Designing a minibinder for a cupin-family mannose-6-phosphate isomerase

A phenylalanine on one of the target's strands offers an aromatic ring to a site otherwise rich in loops, prolines and lysines. The target is a cupin-superfamily mannose-6-phosphate isomerase from a Chloroflexota bacterium, and the binder has 63 residues. Every structure and effect described here comes from computer prediction, with none measured in the laboratory.

Target sequence: MVTEQAVEQMPFSMKTPLLSAGNSFKHLADTSDLWMHVKVYAEGGENALHAHTTEDHAFVVLEGQATFYAGDGSTTVVGKNEGMMIPKGALYNFQSSGEGNLVMLRVGTGTEGNPYKKIGKDDRIGPDGNALPGHDPANKTGAIPGVPVPGKFFAADAPD

Starting binder: DVLFIDPDLGYVYALAYIYDPDDDDDDIYLAVYDLNDLDGDPVYLGIGAENLDDYVRRYLRRR

The two are predicted to dock like this:
């Protein structure tokens, strides 16, 4: 079915609560090919070592510090105003490793992180090359529920 | 599906549903909305509905 709706620009705000525990995400914007989240971690991380077989993902650290782990056991510390590109096929996970909250922009190709337009199956694999869907308990080894700190926000002056 | 409102903190805790094509069904998240911006995107906190009482007891009562 052909639509005649105009294609429009999509402004977004990164304002999001800071946390006293756990982690959270807030959707920012998306197309059928690309999605963006702001992610907050008061502690730890949420995922085991994994790779996305069909999607490139990118992270930019906006506050705090993350340590990224690679498939060969090496680590990379990524601080404020630095980033990490995770091409499809690259094994990784990360942990918050600084003081205070870790706040990151996460961008991905495809639809895995698109809460409104996710149309394909999760394409994650583990280090053994077998499927490891994101919701699998074996992948969610560090997940802790997010607990907002009232009145404390990343980008507090941005619009909601 | 509003679960409760905290007007002093300005939050509305609710169930949010995200379609999961792996299960051809919705995943259920605990989410928080800004009481002053209910049309905005929520912040997803992870927990499914069956764990809400535990979440409140363990994480919110400590404040």

Each candidate adds substitutions to the parent, the best design up to that point, and is compared with it.

1. Does L9E/D41E/Y59L hurt or help binding? Neither, by prediction, so the parent stays. The longer Glu41 keeps the aspartate's hydrogen bond to the target's Tyr116 and adds packing there and on Lys26 and His27. Glu9 still rests on the target's Pro150, while Leu59 keeps the target's Val147 but loses Pro145. Gain and loss may cancel.

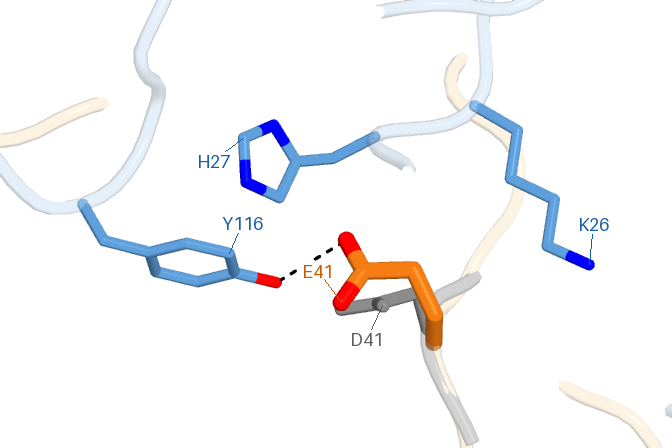
D41E beside the target's Lys26, His27 and Tyr116, with the old side chain gray, the new one orange and target residues blue. Dashes in these pictures mark polar contacts in a single prediction; the text counts only contacts that most of the models share.

2. What does I18V/Y29F do to binding? It weakens predicted binding, and no reliable pose emerges. In the parent, Ile18 lies against the target's Pro115 and Tyr29 against its Phe25. Trimming a methyl group and a hydroxyl may loosen that fit, though either loss could be responsible.

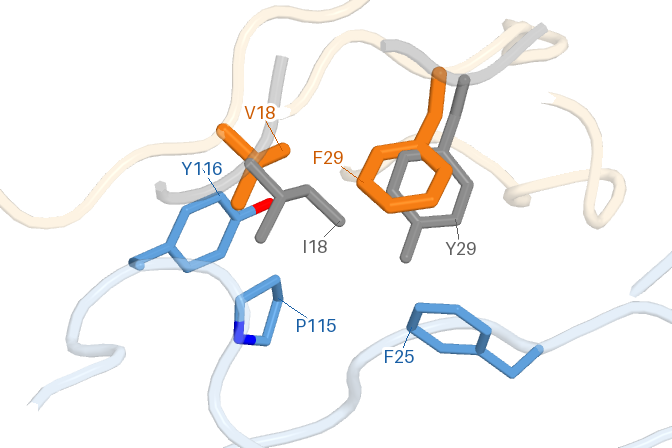
I18V/Y29F with the target's Phe25, Pro115 and Tyr116.

3. Would swapping the parent for Y17D/D23G/G46N improve the design? Yes, the predicted improvement is large, and this becomes the parent. Gly46 had no steady contact, but Asn46 forms backbone hydrogen bonds with the target's Asn23 and Gly146, and its amide also bonds to Asn23. Positions 17 and 23 contribute little direct contact before or after. The binder shifts, bringing Ile18 against the target's Phe25 and Tyr116 and giving Tyr19 a backbone bond to Pro115, while Asp41 loses its bond to Tyr116. Asn46 is a plausible contributor, but it is not tested alone.

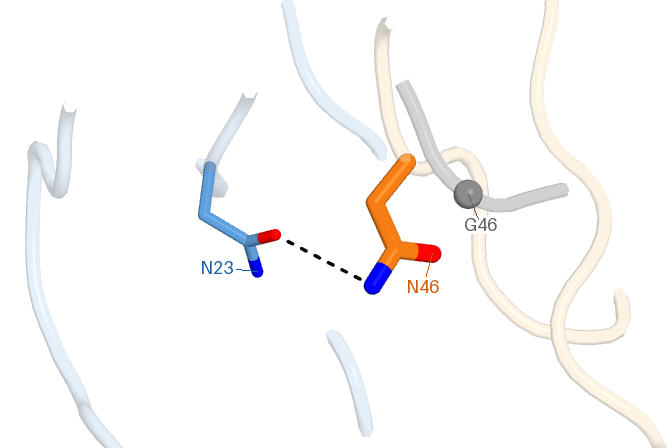
G46N next to the target's Asn23.

4. Does L9K/Y55N help or hurt? It hurts badly in the prediction, leaving no dependable pose. Leu9 had covered the target's Pro150, and Tyr55 had packed on its Pro145 while hydrogen bonding to the Gly146 backbone. Aromatic rings sit well against proline, and asparagine is probably too short for either job, though Lys9 may share the blame.

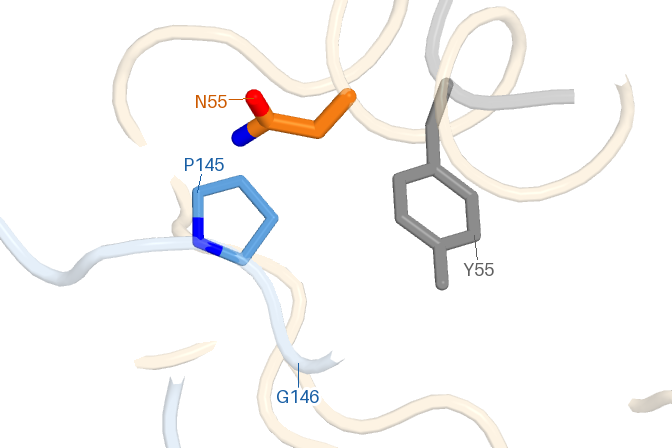
Y55N near the target's Pro145 and Gly146.

5. How does P21K/Y29L/Y55H affect binding? Predicted binding weakens sharply, and the binder cannot be placed with confidence. The parent's Pro21 nestles against the target's Phe25, His37 and Gly113, with a backbone bond to Arg124. A flexible, charged lysine seems ill suited there, but the binder also gives up the tyrosines that meet the target's Phe25 and Pro145.

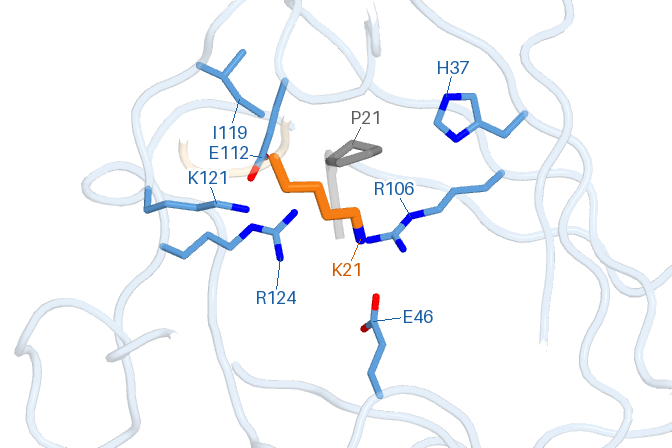
P21K laid onto the parent's pose, among target residues including His37, Arg106 and Arg124.

6. Would D37K/V43Q/Y55W be an improvement on the parent? No, it is a predicted setback. Lys37 removes a like-charge pairing with the target's Asp160. Gln43 trades valine's packing on the target's Thr16 and Lys26 for hydrogen bonds to Ser24 and the Pro17 backbone. Trp55 only grazes the target's Pro145 and Gly146, and Tyr59 loses Pro145 and Val147. The new polar bonds apparently do not repay the lost packing.

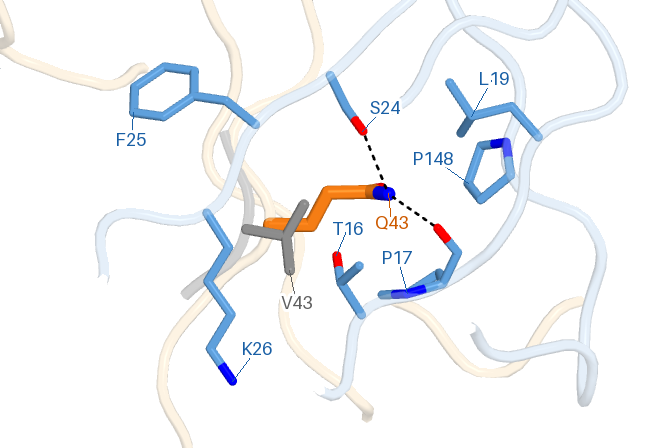
V43Q among target residues including Thr16, Pro17, Ser24 and Lys26.

7. Is I18T/D22N/P42D a help or a hindrance? It is a serious hindrance in the model, which finds no convincing pose. Asp22 had formed salt bridges with the target's Lys39 and Arg106, which neutral asparagine cannot do. Threonine puts a hydroxyl where Ile18 met the target's Phe25, Pro115 and Tyr116. Either could be costly, and although Pro42 hardly contacted the target, it may have shaped its loop.

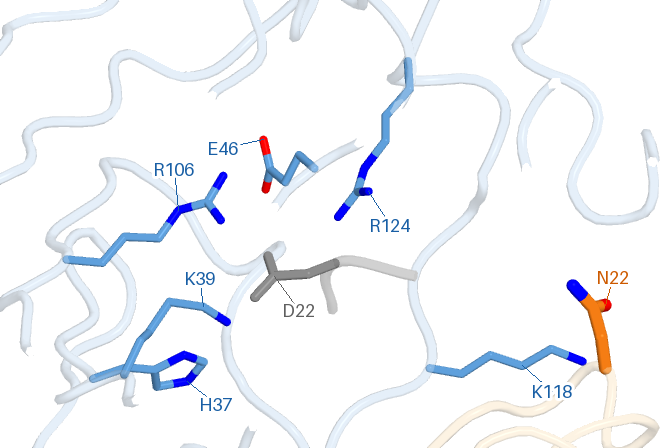
D22N laid onto the parent's pose, near target residues including Lys39, Glu46 and Arg106.

8. What happens to binding with P21S/D27R? It is predicted to weaken greatly. Ser21 bonds to the target's His135 in place of proline's contacts with Phe25, His37 and Gly113, and Arg27 finds no steady partner. The binder shifts, Ile18 leaves the target's Tyr116, and Asp26 loses its salt bridge to Lys140. The loop may need proline's rigidity, and arginine may be unwelcome near a basic surface.

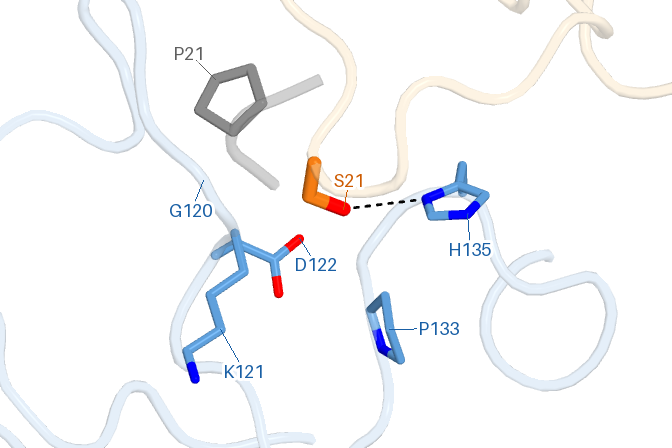
P21S with the parent laid onto the new pose, near target residues including Lys121 and His135.

9. Would moving to L9T/Y19D improve the design? No, it is predicted to be a lateral change, and the parent stays. Thr9 still touches the target's Pro150. Asp19 gives up tyrosine's packing on the target's Tyr116, Lys117 and Lys118 but keeps the backbone bond to Pro115. Small contacts come and go elsewhere. The backbone at position 19 may matter more than the ring.

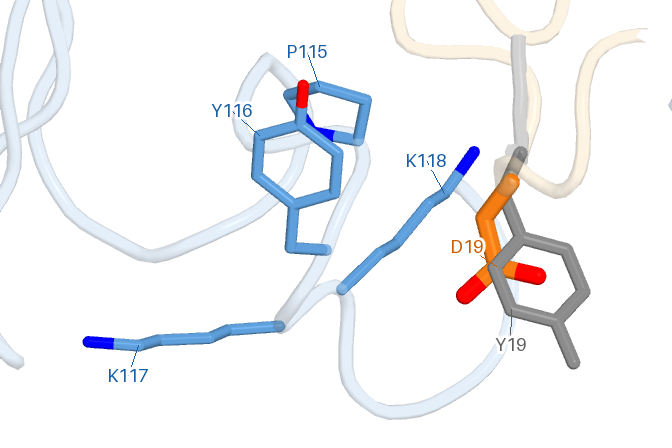
Y19D beside the target's Pro115, Tyr116, Lys117 and Lys118.

10. Does D24P/N46G hurt or help? The prediction is that it hurts. Gly46 keeps the backbone bonds to the target's Asn23 and Gly146 but loses the side-chain contacts with Asn23, and Pro24 gives up aspartate's packing on the target's Lys140. The binder shifts, gaining a few contacts but losing those from Tyr19 to the target's Pro115 and from Pro21 to its His37. This is consistent with a useful Asn46 side chain, without isolating it.

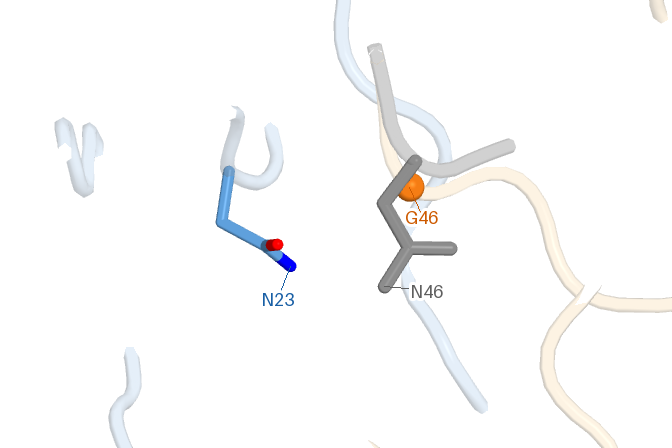
N46G next to the target's Asn23.

11. What does Y19P/D41S do to binding? It weakens binding in the model. Pro19 retains only the target's Lys118 and loses the backbone bond to Pro115, while Ile18 slips off the target's Tyr116. Position 41 makes little contact either way. Since aspartate is tolerated at position 19, proline's constrained backbone and missing amide hydrogen are the likelier problem.

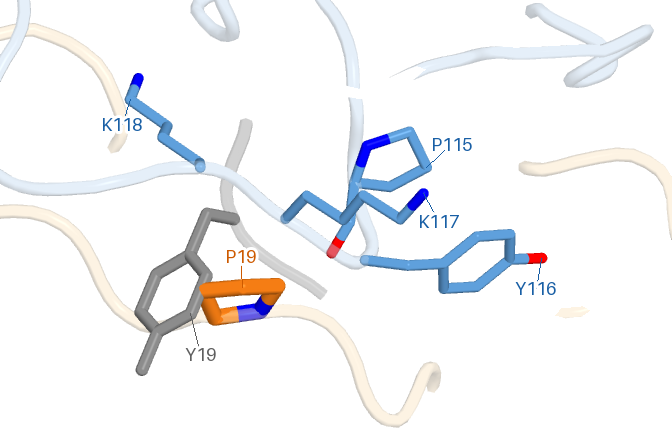
Y19P beside the target's Pro115, Tyr116, Lys117 and Lys118.

12. Would replacing the parent with Y44N/L52P improve matters? Yes, it is a predicted improvement and becomes the parent. Asn44 keeps the backbone bond and packing with the target's Phe25 but drops tyrosine's contacts with Tyr116. Position 52, in the binder's helix, has no steady target contact before or after. The contacts do not explain the gain.

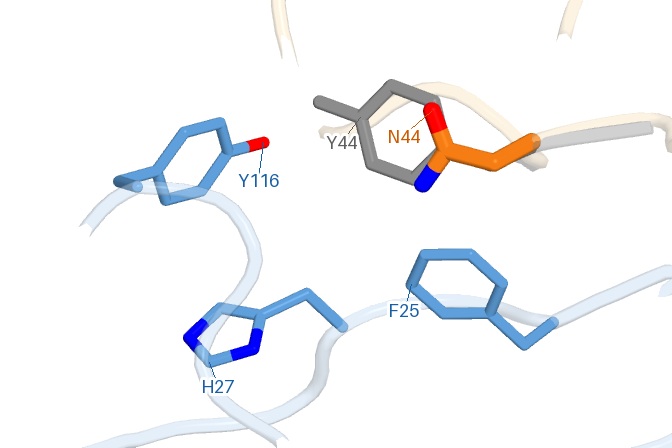
Y44N with the target's Phe25, His27 and Tyr116.

13. Does D8E/D41E help binding or hurt it? It is predicted to help, and both substitutions carry forward. Asp41 only brushed the target's Lys26 and His27, whereas Glu41, one carbon longer, packs on His27 and Tyr116 and hydrogen bonds to the latter. Position 8 has no steady target contact, so the added reach is the likelier cause. D41E brings no net gain in candidate 1, where the aspartate already makes that bond and other substitutions accompany it.

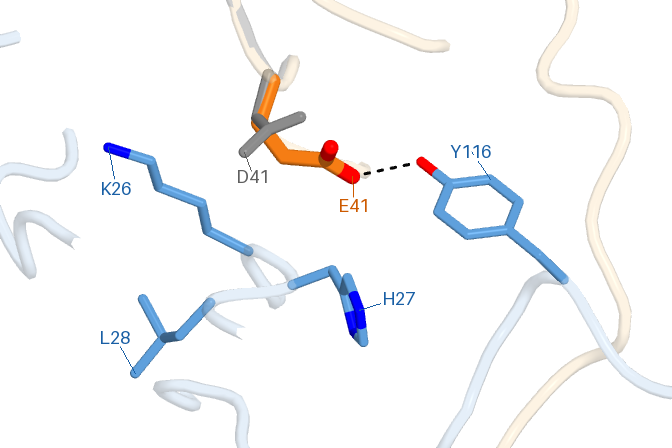
D41E with the target's Lys26, His27, Leu28 and Tyr116.

14. How does binding respond to N44Y/L45Y? Predicted binding falls steeply. Tyr44 keeps its hold on the target's Phe25 and adds Pro115. Tyr45 keeps leucine's contact with the target's Pro148 but exchanges Gly146 for Leu19 and Ser24. The binder shifts, pulling Leu9 off the target's Pro150 and Tyr19 off its Pro115 and Tyr116. Earlier parents accommodate Tyr44, so the bulk at position 45 is the stronger suspect.

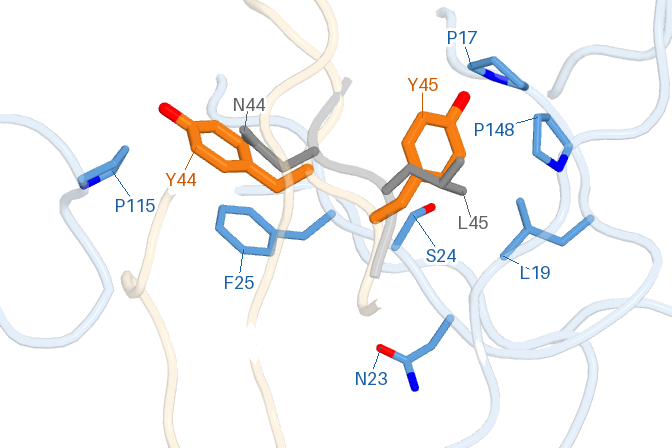
N44Y/L45Y among target residues including Leu19, Ser24, Phe25, Pro115 and Pro148.

15. Would G23D/E41D make a better design than the parent? No, the model shows a setback. The shorter Asp41 loses the hydrogen bond and packing with the target's Tyr116. Asp23 makes no steady contact where glycine lightly touched the target, and neighbouring Asp24 loses its salt bridge to the target's Lys140. Both reversions may contribute.

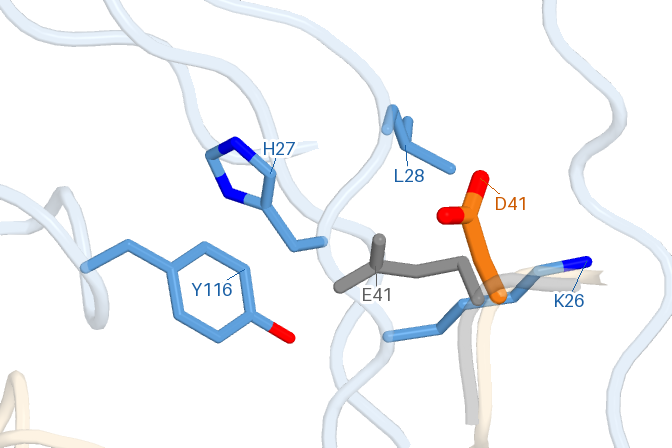
E41D with the target's Lys26, His27, Leu28 and Tyr116.

16. Does Y11F/E41D hurt or help? It hurts predicted binding. Phe11 packs on the target's Pro17 and Phe153, which the tyrosine only skimmed, but Asp41 again falls short of the target's Tyr116. A second decline with E41D strengthens the case for glutamate in this parent.

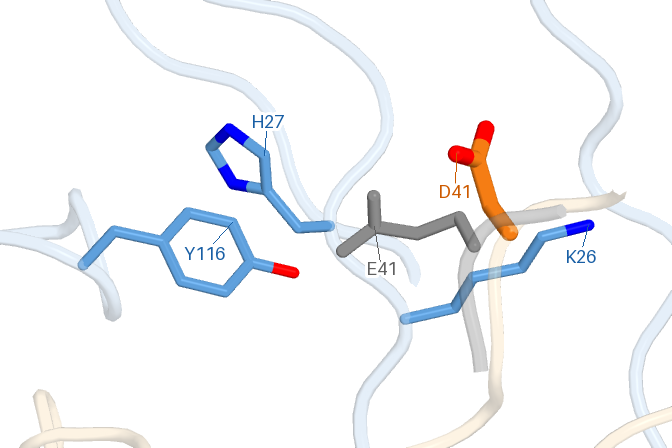
E41D with the target's Lys26, His27 and Tyr116.

17. What does Y13N/D37E do to binding? It is expected to weaken binding greatly. Asn13 loses a faint contact with the target's Pro148, and the longer Glu37 presses its negative charge against the target's Asp160. The binder shifts, Ile18 leaves the target's Phe25 and Pro115, and Tyr19 loses its backbone bond. Charge repulsion could be responsible, as could a disturbed binder strand at position 13.

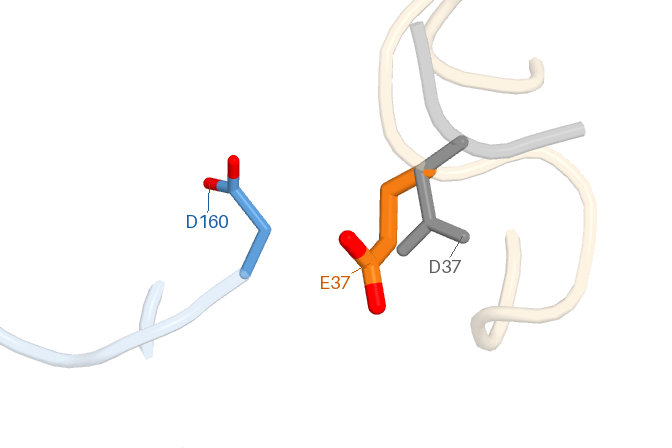
D37E beside the target's Asp160.

18. Would swapping the parent for P21F/E41G/N46F improve the design? No, it is a major predicted setback with no trustworthy pose. Phe21 puts a large ring where proline fitted against the target's Phe25 and His37. Gly41 has no side chain to reach the target's Tyr116, and Phe46 has no amide to offer its Asn23. The three effects cannot be separated.

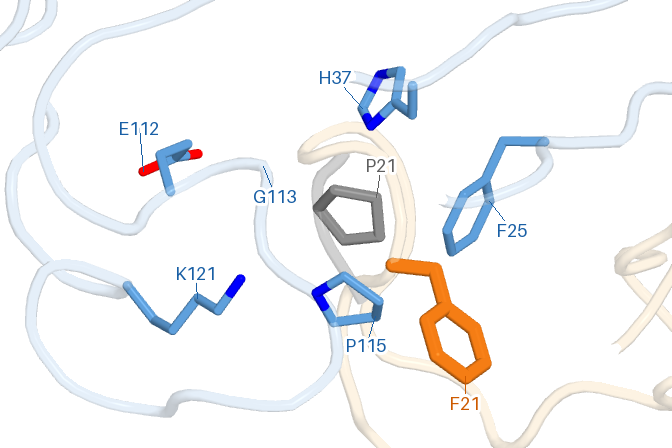
P21F laid onto the parent's pose, among target residues including Phe25, His37 and Gly113.

The best design is candidate 13, which carries D8E/Y17D/D23G/D41E/Y44N/G46N/L52P. Its modelled interface is confident, and it is predicted to bind far better than the starting binder.

Final binder: DVLFIDPELGYVYALADIYDPDGDDDDIYLAVYDLNDLDGEPVNLNIGAENPDDYVRRYLRRR

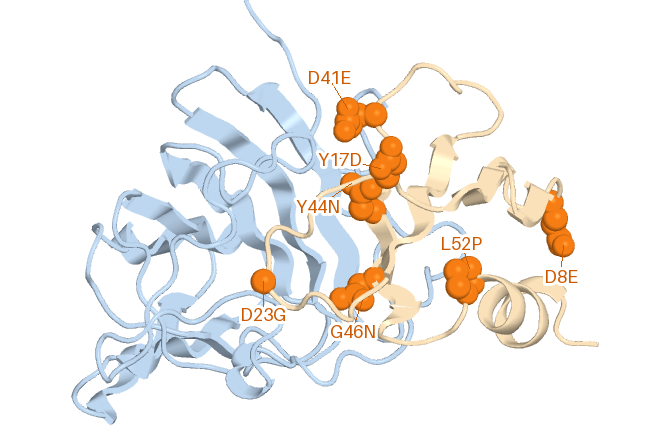
The final complex, with the target pale blue, the binder pale orange and side chains that differ from the start as orange spheres.

What does this target want from a binder? The predictions favor a strand that pairs through its backbone with the target's Asn23, Phe25 and Gly146, using binder positions 44 and 46. Asparagine suits both, with leucine between them and glutamate at position 41 to reach the target's Tyr116. Nonpolar contact is favored from Ile18, Pro21 and Tyr29 around the target's Phe25, and from Tyr55 and Tyr59 on its Pro145 and Val147. The binder's acidic loop complements basic target residues, with Asp22 meeting Lys39 and Arg106, and Asp24 and Asp26 meeting Lys140.

Position 9 tolerates glutamate or threonine, and position 19 tolerates aspartate, which preserves its backbone bond. The predictions disfavor replacing Ile18, Pro21 or Tyr55, putting proline at 19, shortening Glu41, enlarging Leu45 or extending an acid toward the target's Asp160. Because every candidate combines substitutions, each of these preferences remains an inference.